Q: A tryptophan stands out in a largely helical patch of our target, phosphoglycerate mutase from Acetobacteraceae.

The target sequence: MPAAGWSWALQCITDPRAGGRALLLARHGRTAWTGEGRYQGRSDLPLSPEGWADAAGLAAALSDEPLVSIYTSPLLRARQTAGCIAARRGDVAVIVDDRLAEIAFGDWEGRTQTEIRAATPEALRCWKRDPGGMRFPGGETLAEARARLHGFFADLPQRGGAVLAVTHAGMIRLACLCAEGRGDDGFRGIRIAPCAVRRFSLGGAAVVAPPFQHETVE

The starting minibinder, 93 residues long: SNDTPRTNPKLRRLRDFLKEVLPLFYGPDWRIDVRVRRRGGNYVIRVRAARAEYDLRVKVEVPVTSSNKDIFFKILGELEKELERQKREKGGR

Co-folded model of the target and the binder:
């Protein structure tokens, strides 16, 4: 039996060419803290004016996608992004799932990397050196966030039309590591732009393939 | 007649769509109520969005040919205007 955590997830989601149910993960649009380079975590920020434009662009890009359902993080920025997509379509159920919330960054929330470096350089060094071993003070570990994300994947029906989940950069990074069979040391190297979409196969056979391309909404 | 959601399935679907999607744009402490009617060639849509300090009430009248998207964003714009108005009345916080 695979241990809890990311090695179990390698059995749940794969490269989109593997067959199985299409699963799309989208990052929400920009917030005021995106422009300021601040960790957002569980802080419940709304979309900025630029973030509304991001969400509108994503909604347009997905208009022909045969989505049968939309899941969203409970955080406002994600709900607003999902709302734009649902409003354009008019016929797709939207389901809030708490497991799609961003990684809780705890005491780092609202701070820039520069401010963190000045205040707690040892914690930032630990994060850079060993992301998988780090607990954000007052927050989560990557393992905890991964476990709840994998619970969400496990509860999705294995057959049916395409599913969209609107979530956050940290959660999409974890999904990418899972699908690519990579450990947590790869986490910091994955970049997810606002309203970027990553496509996966749920329940499909594992394949050895390069990371698939995804679109960035400008 | 065909002027209410009880007697008009298209009005019922519009009401249900707005009731599902509008709350996604607000925090969990907001309560959203939506009422729709048809009056001639127009939909008449009333929305109440309320929380502890604000009670937003807007009315939007649009042609029945309007898309769900256009109706939705017109309502959201009116709610934002009303929120800004009420914030000015109560002073900054």
């Amino acid at each position: 039996m695979p241990a809890a955590g990311w090695s179990w997830a390698l059995q749940c989601i794969t490269d989109p060419r593997a067959g199985g149910r299409a699963l799309l993960l989208a990052r929400h649009g920009r917030t005021a803290w995106t422009g300021e380079g601040r960790y957002q975590g569980r802080s419940d920020l709304p979309l900025s004016p630029e973030g509304w434009a991001d969400a509108a662009g994503l909604a347009a890009a997905l208009s022909d996608e045969p989505l049968v359902s939309i899941y969203t993080s409970p955080l406002l920025r994600a709900r607003q992004t999902a709302g734009c997509i649902a409003a354009r379509r008019g016929d797709v159920a939207v389901i809030v799932d708490d497991r799609l919330a961003e990684i809780a960054f705890g005491d780092w929330e609202g701070r820039t990397q520069t401010e963190i470096r000045a205040a707690t350089p040892e914690a930032l060094r630990c994060w850079k050196r060993d992301p998988g071993g780090m607990r954000f003070p007052g927050g989560e570990t990557l393992a905890e966030a991964r476990a709840r994300l994998h619970g969400f994947f496990a509860d999705l029906p294995q057959r049916g039309g395409a599913v969209l989940a609107v979530t956050h950069a940290g959660m999409i990074r974890l999904a990418c590591l899972c699908a690519e069979g990579r450990g947590d040391d790869g986490f910091r190297g994955i970049r997810i732009a606002p309203c970027a979409v990553r496509r996966f196969s749920l329940g499909g056979a594992a394949v050895v393939a390069p990371p698939f391309q995804h679109e960035t909404v400008e | 007649s065909n002027d209410t959601p009880r007697t008009n399935p298209k009005l019922r679907r519009l009401r249900d769509f707005l009731k599902e999607v509008l709350p996604l744009f607000y925090g969990p402490d907001w309560r959203i109520d939506v009422r729709v009617r048809r009056r001639g060639g127009n939909y008449v849509i009333r929305v109440r969005a309320a929380r502890a300090e604000y009670d937003l009430r807007v009315k939007v009248e649009v042609p029945v040919t309007s898309s769900n998207k256009d109706i939705f964003f017109k309502i959201l714009g009116e709610l934002e205007k009303e929120l800004e108005r009420q914030k000015r009345e109560k002073g900054g916080r």

How do they meet?

A: The starting binder has no reliable placement. Every structure and outcome here reflects a prediction of the interface, not a measurement.

Q: What does the binder swap Y26D do?

A: Y26, in a loop, has no dependable contacts. The design ranks lower and remains unplaced, so contacts cannot explain why.

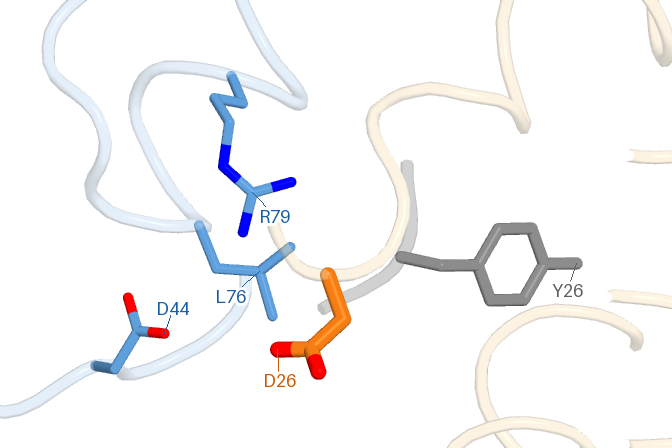
Y26D with target D44, L76 and R79; old side chains are gray, new ones orange and target residues blue. Dashes in these pictures mark polar contacts in a single prediction; some don't hold up in repeat predictions, and the text doesn't count them.

Q: And E20W+F25Y?

A: Both sit in the binder's first helix, without established partners. The pair comes out behind, still unplaced, and neither swap can be blamed alone.

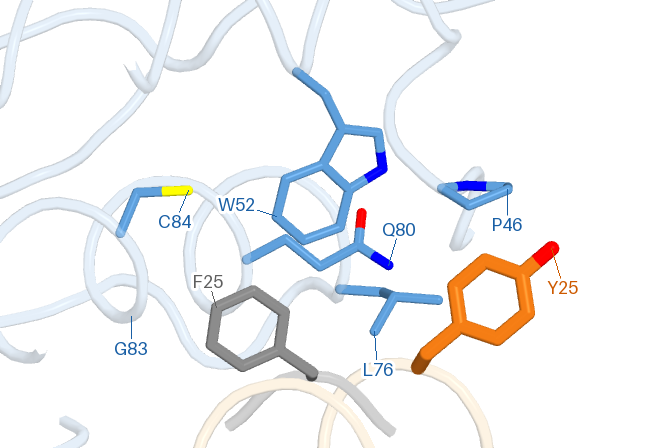
F25Y with target W52, Q80, G83 and C84.

Q: What about G27P?

A: This loop glycine also lacks trustworthy contacts. The design ranks far higher and becomes the template for subsequent swaps. The binder now docks convincingly, with P27 against target L76. A compact ring there may steady the loop.

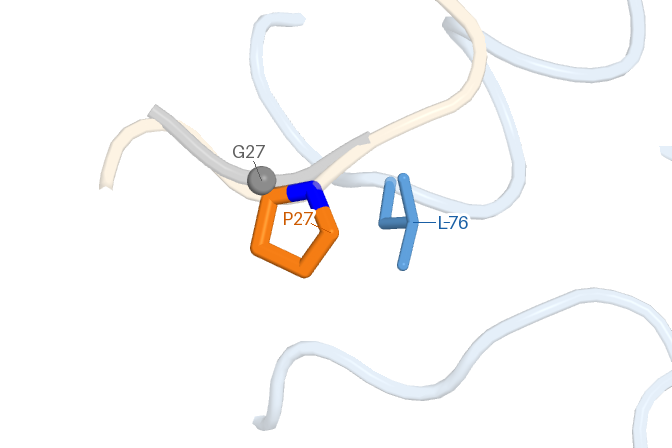
G27P beside target L76.

Q: How does F72H fare?

A: F72, in the binder's second helix, rests on target A87. Predicted binding is weaker, so F72 stays. Histidine still meets A87, and binder F25 gains contact with target Q80, but a polar ring probably suits alanine's methyl group less well.

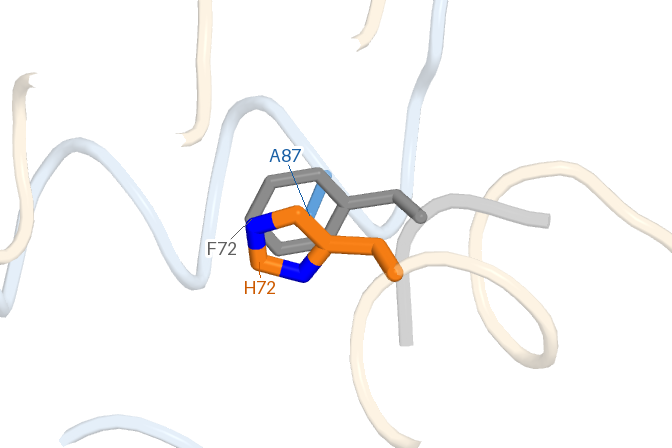
F72H beside target A87.

Q: What happens with F25V?

A: F25 lies against target W52, G83 and C84, its backbone hydrogen-bonded to Q80. The swap is predicted to be deleterious. Valine keeps W52 and that bond and leans on Q80, but loses G83 and C84, probably for lack of reach. The binder's second helix gains contacts while its first loses others.

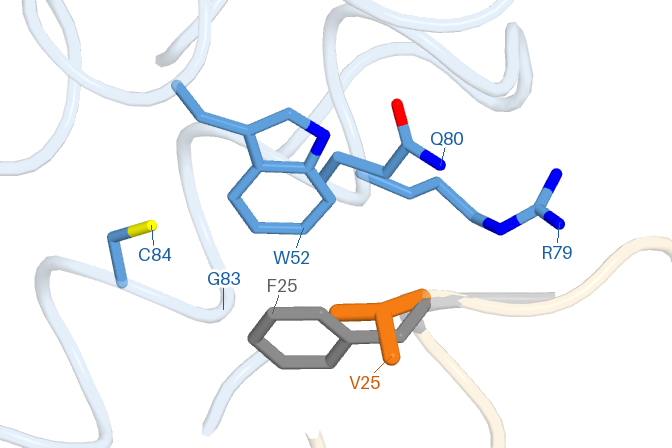
F25V with target W52, Q80, G83 and C84.

Q: And P27Y?

A: P27 touches target L76. Tyrosine comes out ahead and joins the template. It keeps L76, reaches target D44 and hydrogen-bonds to that residue's backbone, plausibly anchoring the loop.

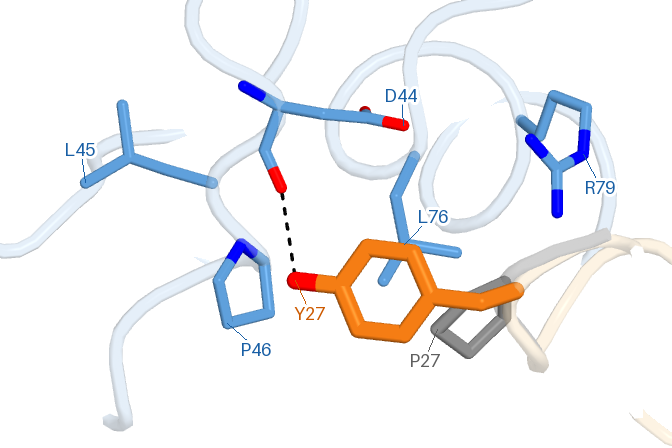
P27Y with target D44 and L76.

Q: What does Y27M do?

A: It replaces the ring spanning target D44 and L76. This is a far poorer predicted binder, with no reliable placement. Methionine is flexible and has no hydroxyl, which suggests that hydrophobicity alone is insufficient here.

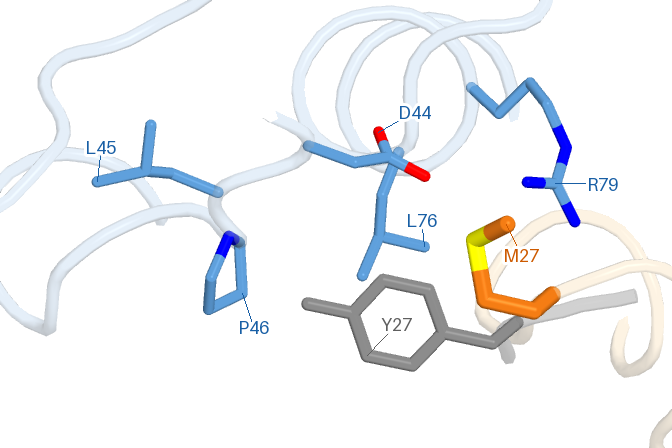
Y27M with target D44, P46 and L76.

Q: How about E20Q+P28K?

A: E20 hydrogen-bonds to the backbone of target V94, while P28, in the loop, grazes target R79. The design ranks higher, and both swaps carry forward. Q20 settles against target A93 and V94, and K28 brushes target P74, R79 and D98. A neutral amide may suit those nonpolar neighbours of Q20 better than a charge, but neither swap is isolated.

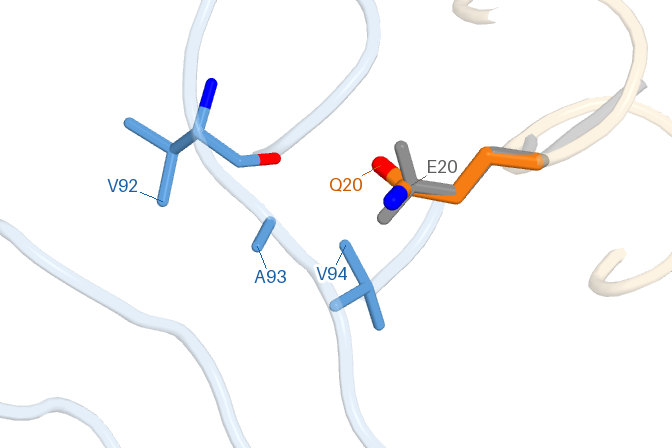
E20Q with target V92, A93 and V94.

Q: What comes of L24H+F25P?

A: L24 covers target R79, G83 and V94, its backbone bonded to R79. F25 spans target W52, G83 and C84 and bonds to Q80. Predicted binding is much weaker, and the docking becomes uncertain. Proline could distort the helix and histidine could spoil nonpolar packing, though their effects cannot be separated.

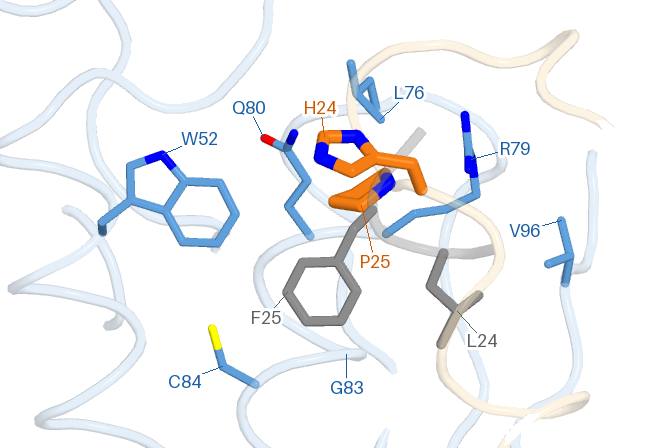
L24H+F25P laid onto the template's pose, with target W52, R79, Q80 and G83.

Q: And Y27G?

A: That removes the side chain contacting target D44 and L76. The design ranks lower. Glycine only skims L76 and R79, and binder L24 loses its backbone bond to R79, although binder V21 picks up target A86. The missing D44 anchor probably matters. Unlike the start, this design stays docked, and the two differ only by E20Q+P28K.

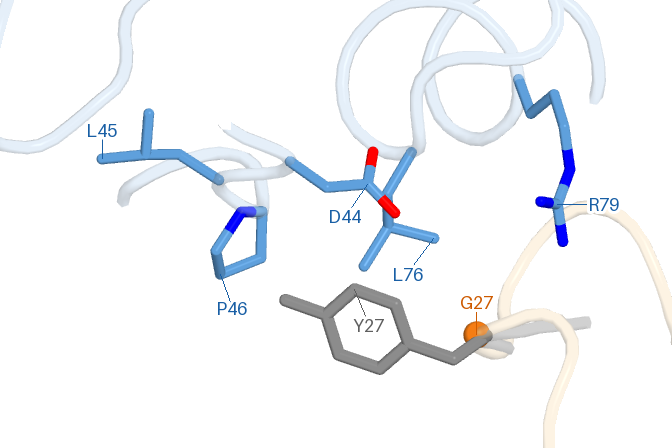
Y27G with target D44, L76 and R79.

Q: What about Q20F+F73M?

A: Q20 rests on target A93 and V94, and F73, in the second helix, on target A87. The pair comes out far behind, without a dependable placement. Phenylalanine may crowd the target's backbone, or methionine may pack less firmly than the ring it replaces.

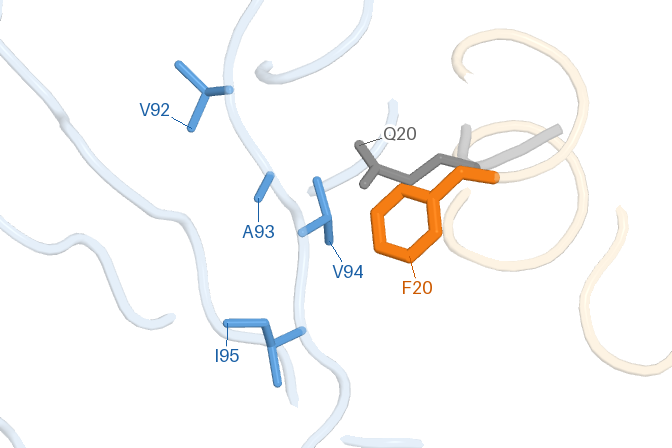
Q20F laid onto the template's pose, with target V92, A93 and V94.

Q: How does L24Y do?

A: L24 nestles among target R79, G83 and V94. The swap is predicted to be strongly deleterious, leaving no trustworthy contacts. The space may be too tight for a long aromatic side chain with a polar tip.

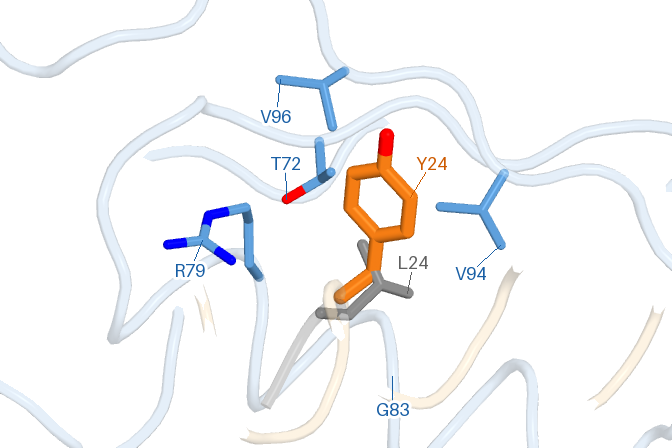
L24Y laid onto the template's pose, with target R79, G83 and V94.

Q: And Y27W?

A: Y27 lies against target L76 and D44, bonding to the latter's backbone. Tryptophan ranks far lower, and the binder cannot be placed reliably. Its larger ring system probably cannot reproduce tyrosine's fit and hydrogen-bond geometry.

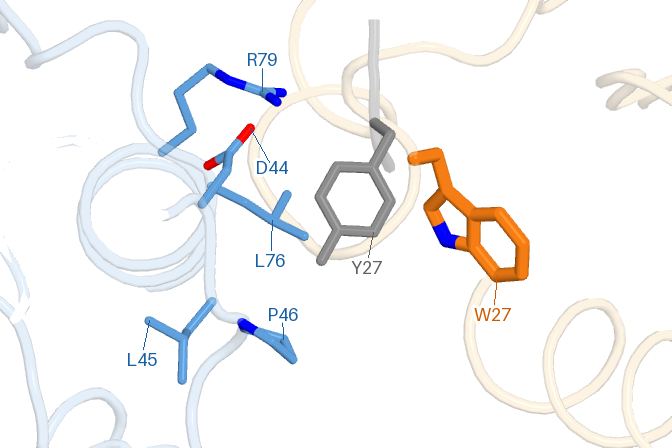
Y27W laid onto the template's pose, with target D44 and L76.

Q: What happens with F72V?

A: F72 still sits on target A87. Valine gives a better predicted binder, which becomes the template. It keeps A87, while binder Q20 and K69 gain hydrogen bonds to the backbones of target V92 and A87, respectively. Binder F73 reaches target C84, though binder V21 loses target G83 and A87. A smaller nonpolar side chain may let the second helix settle closer.

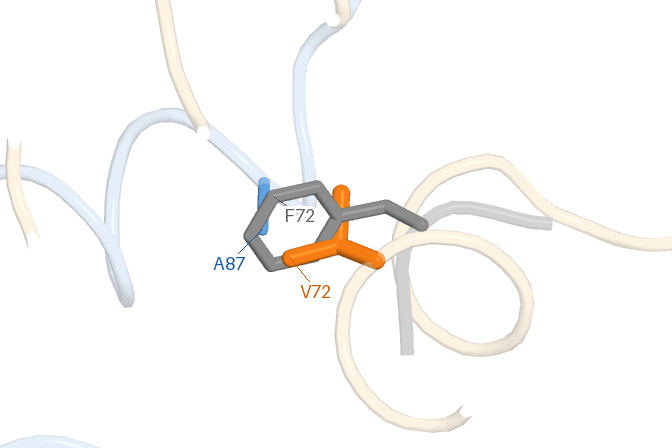
F72V beside target A87.

Q: And F25Q?

A: F25 now contacts target W52, Q80, G83 and C84. Predicted binding is far weaker, with no convincing docked arrangement. A polar amide is probably a poor substitute for a ring on this mostly nonpolar surface.

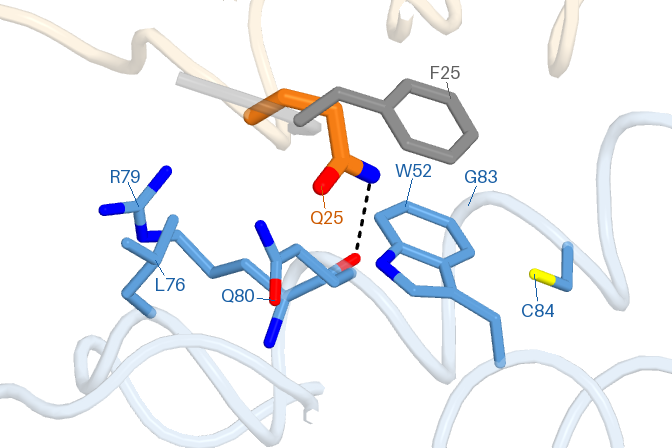
F25Q with target W52, Q80, G83 and C84.

Q: Which design ranks highest overall?

A: The one carrying E20Q+G27Y+P28K+F72V relative to the start. It ranks far above that design and has a confidently predicted interface.

Its sequence: SNDTPRTNPKLRRLRDFLKQVLPLFYYKDWRIDVRVRRRGGNYVIRVRAARAEYDLRVKVEVPVTSSNKDIVFKILGELEKELERQKREKGGR

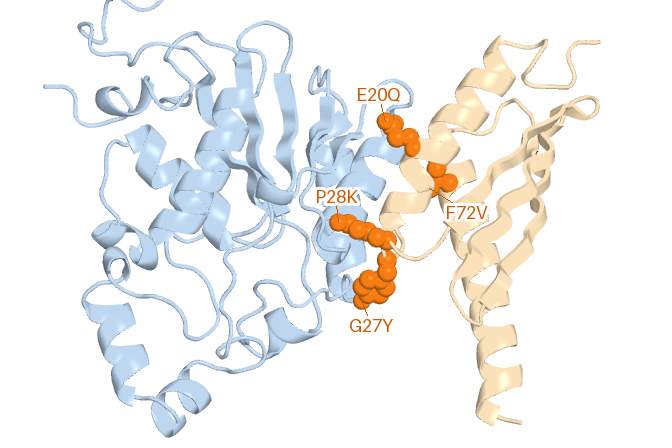
The final complex, with the target pale blue, the binder pale orange and side chains that differ from the start as orange spheres.

Q: So what does this target want from a binder?

A: The predictions favor a nonpolar centre on the binder's first helix, with L24 against target R79, G83 and V94, and the F25 ring reaching from target W52 to C84. The binder's backbone from P23 to Y26 supplies hydrogen bonds to target R79 and Q80.

Around that centre, they favor Y27 bonding to the backbone of target D44, and a small nonpolar residue like V72 on target A87. Neutral, hydrogen-bonding Q20 along target V92 to V94 is favored together with K28.

They disfavor smaller or polar replacements for binder F25, tyrosine at 24, histidine at 72, and glycine, methionine or tryptophan in place of Y27.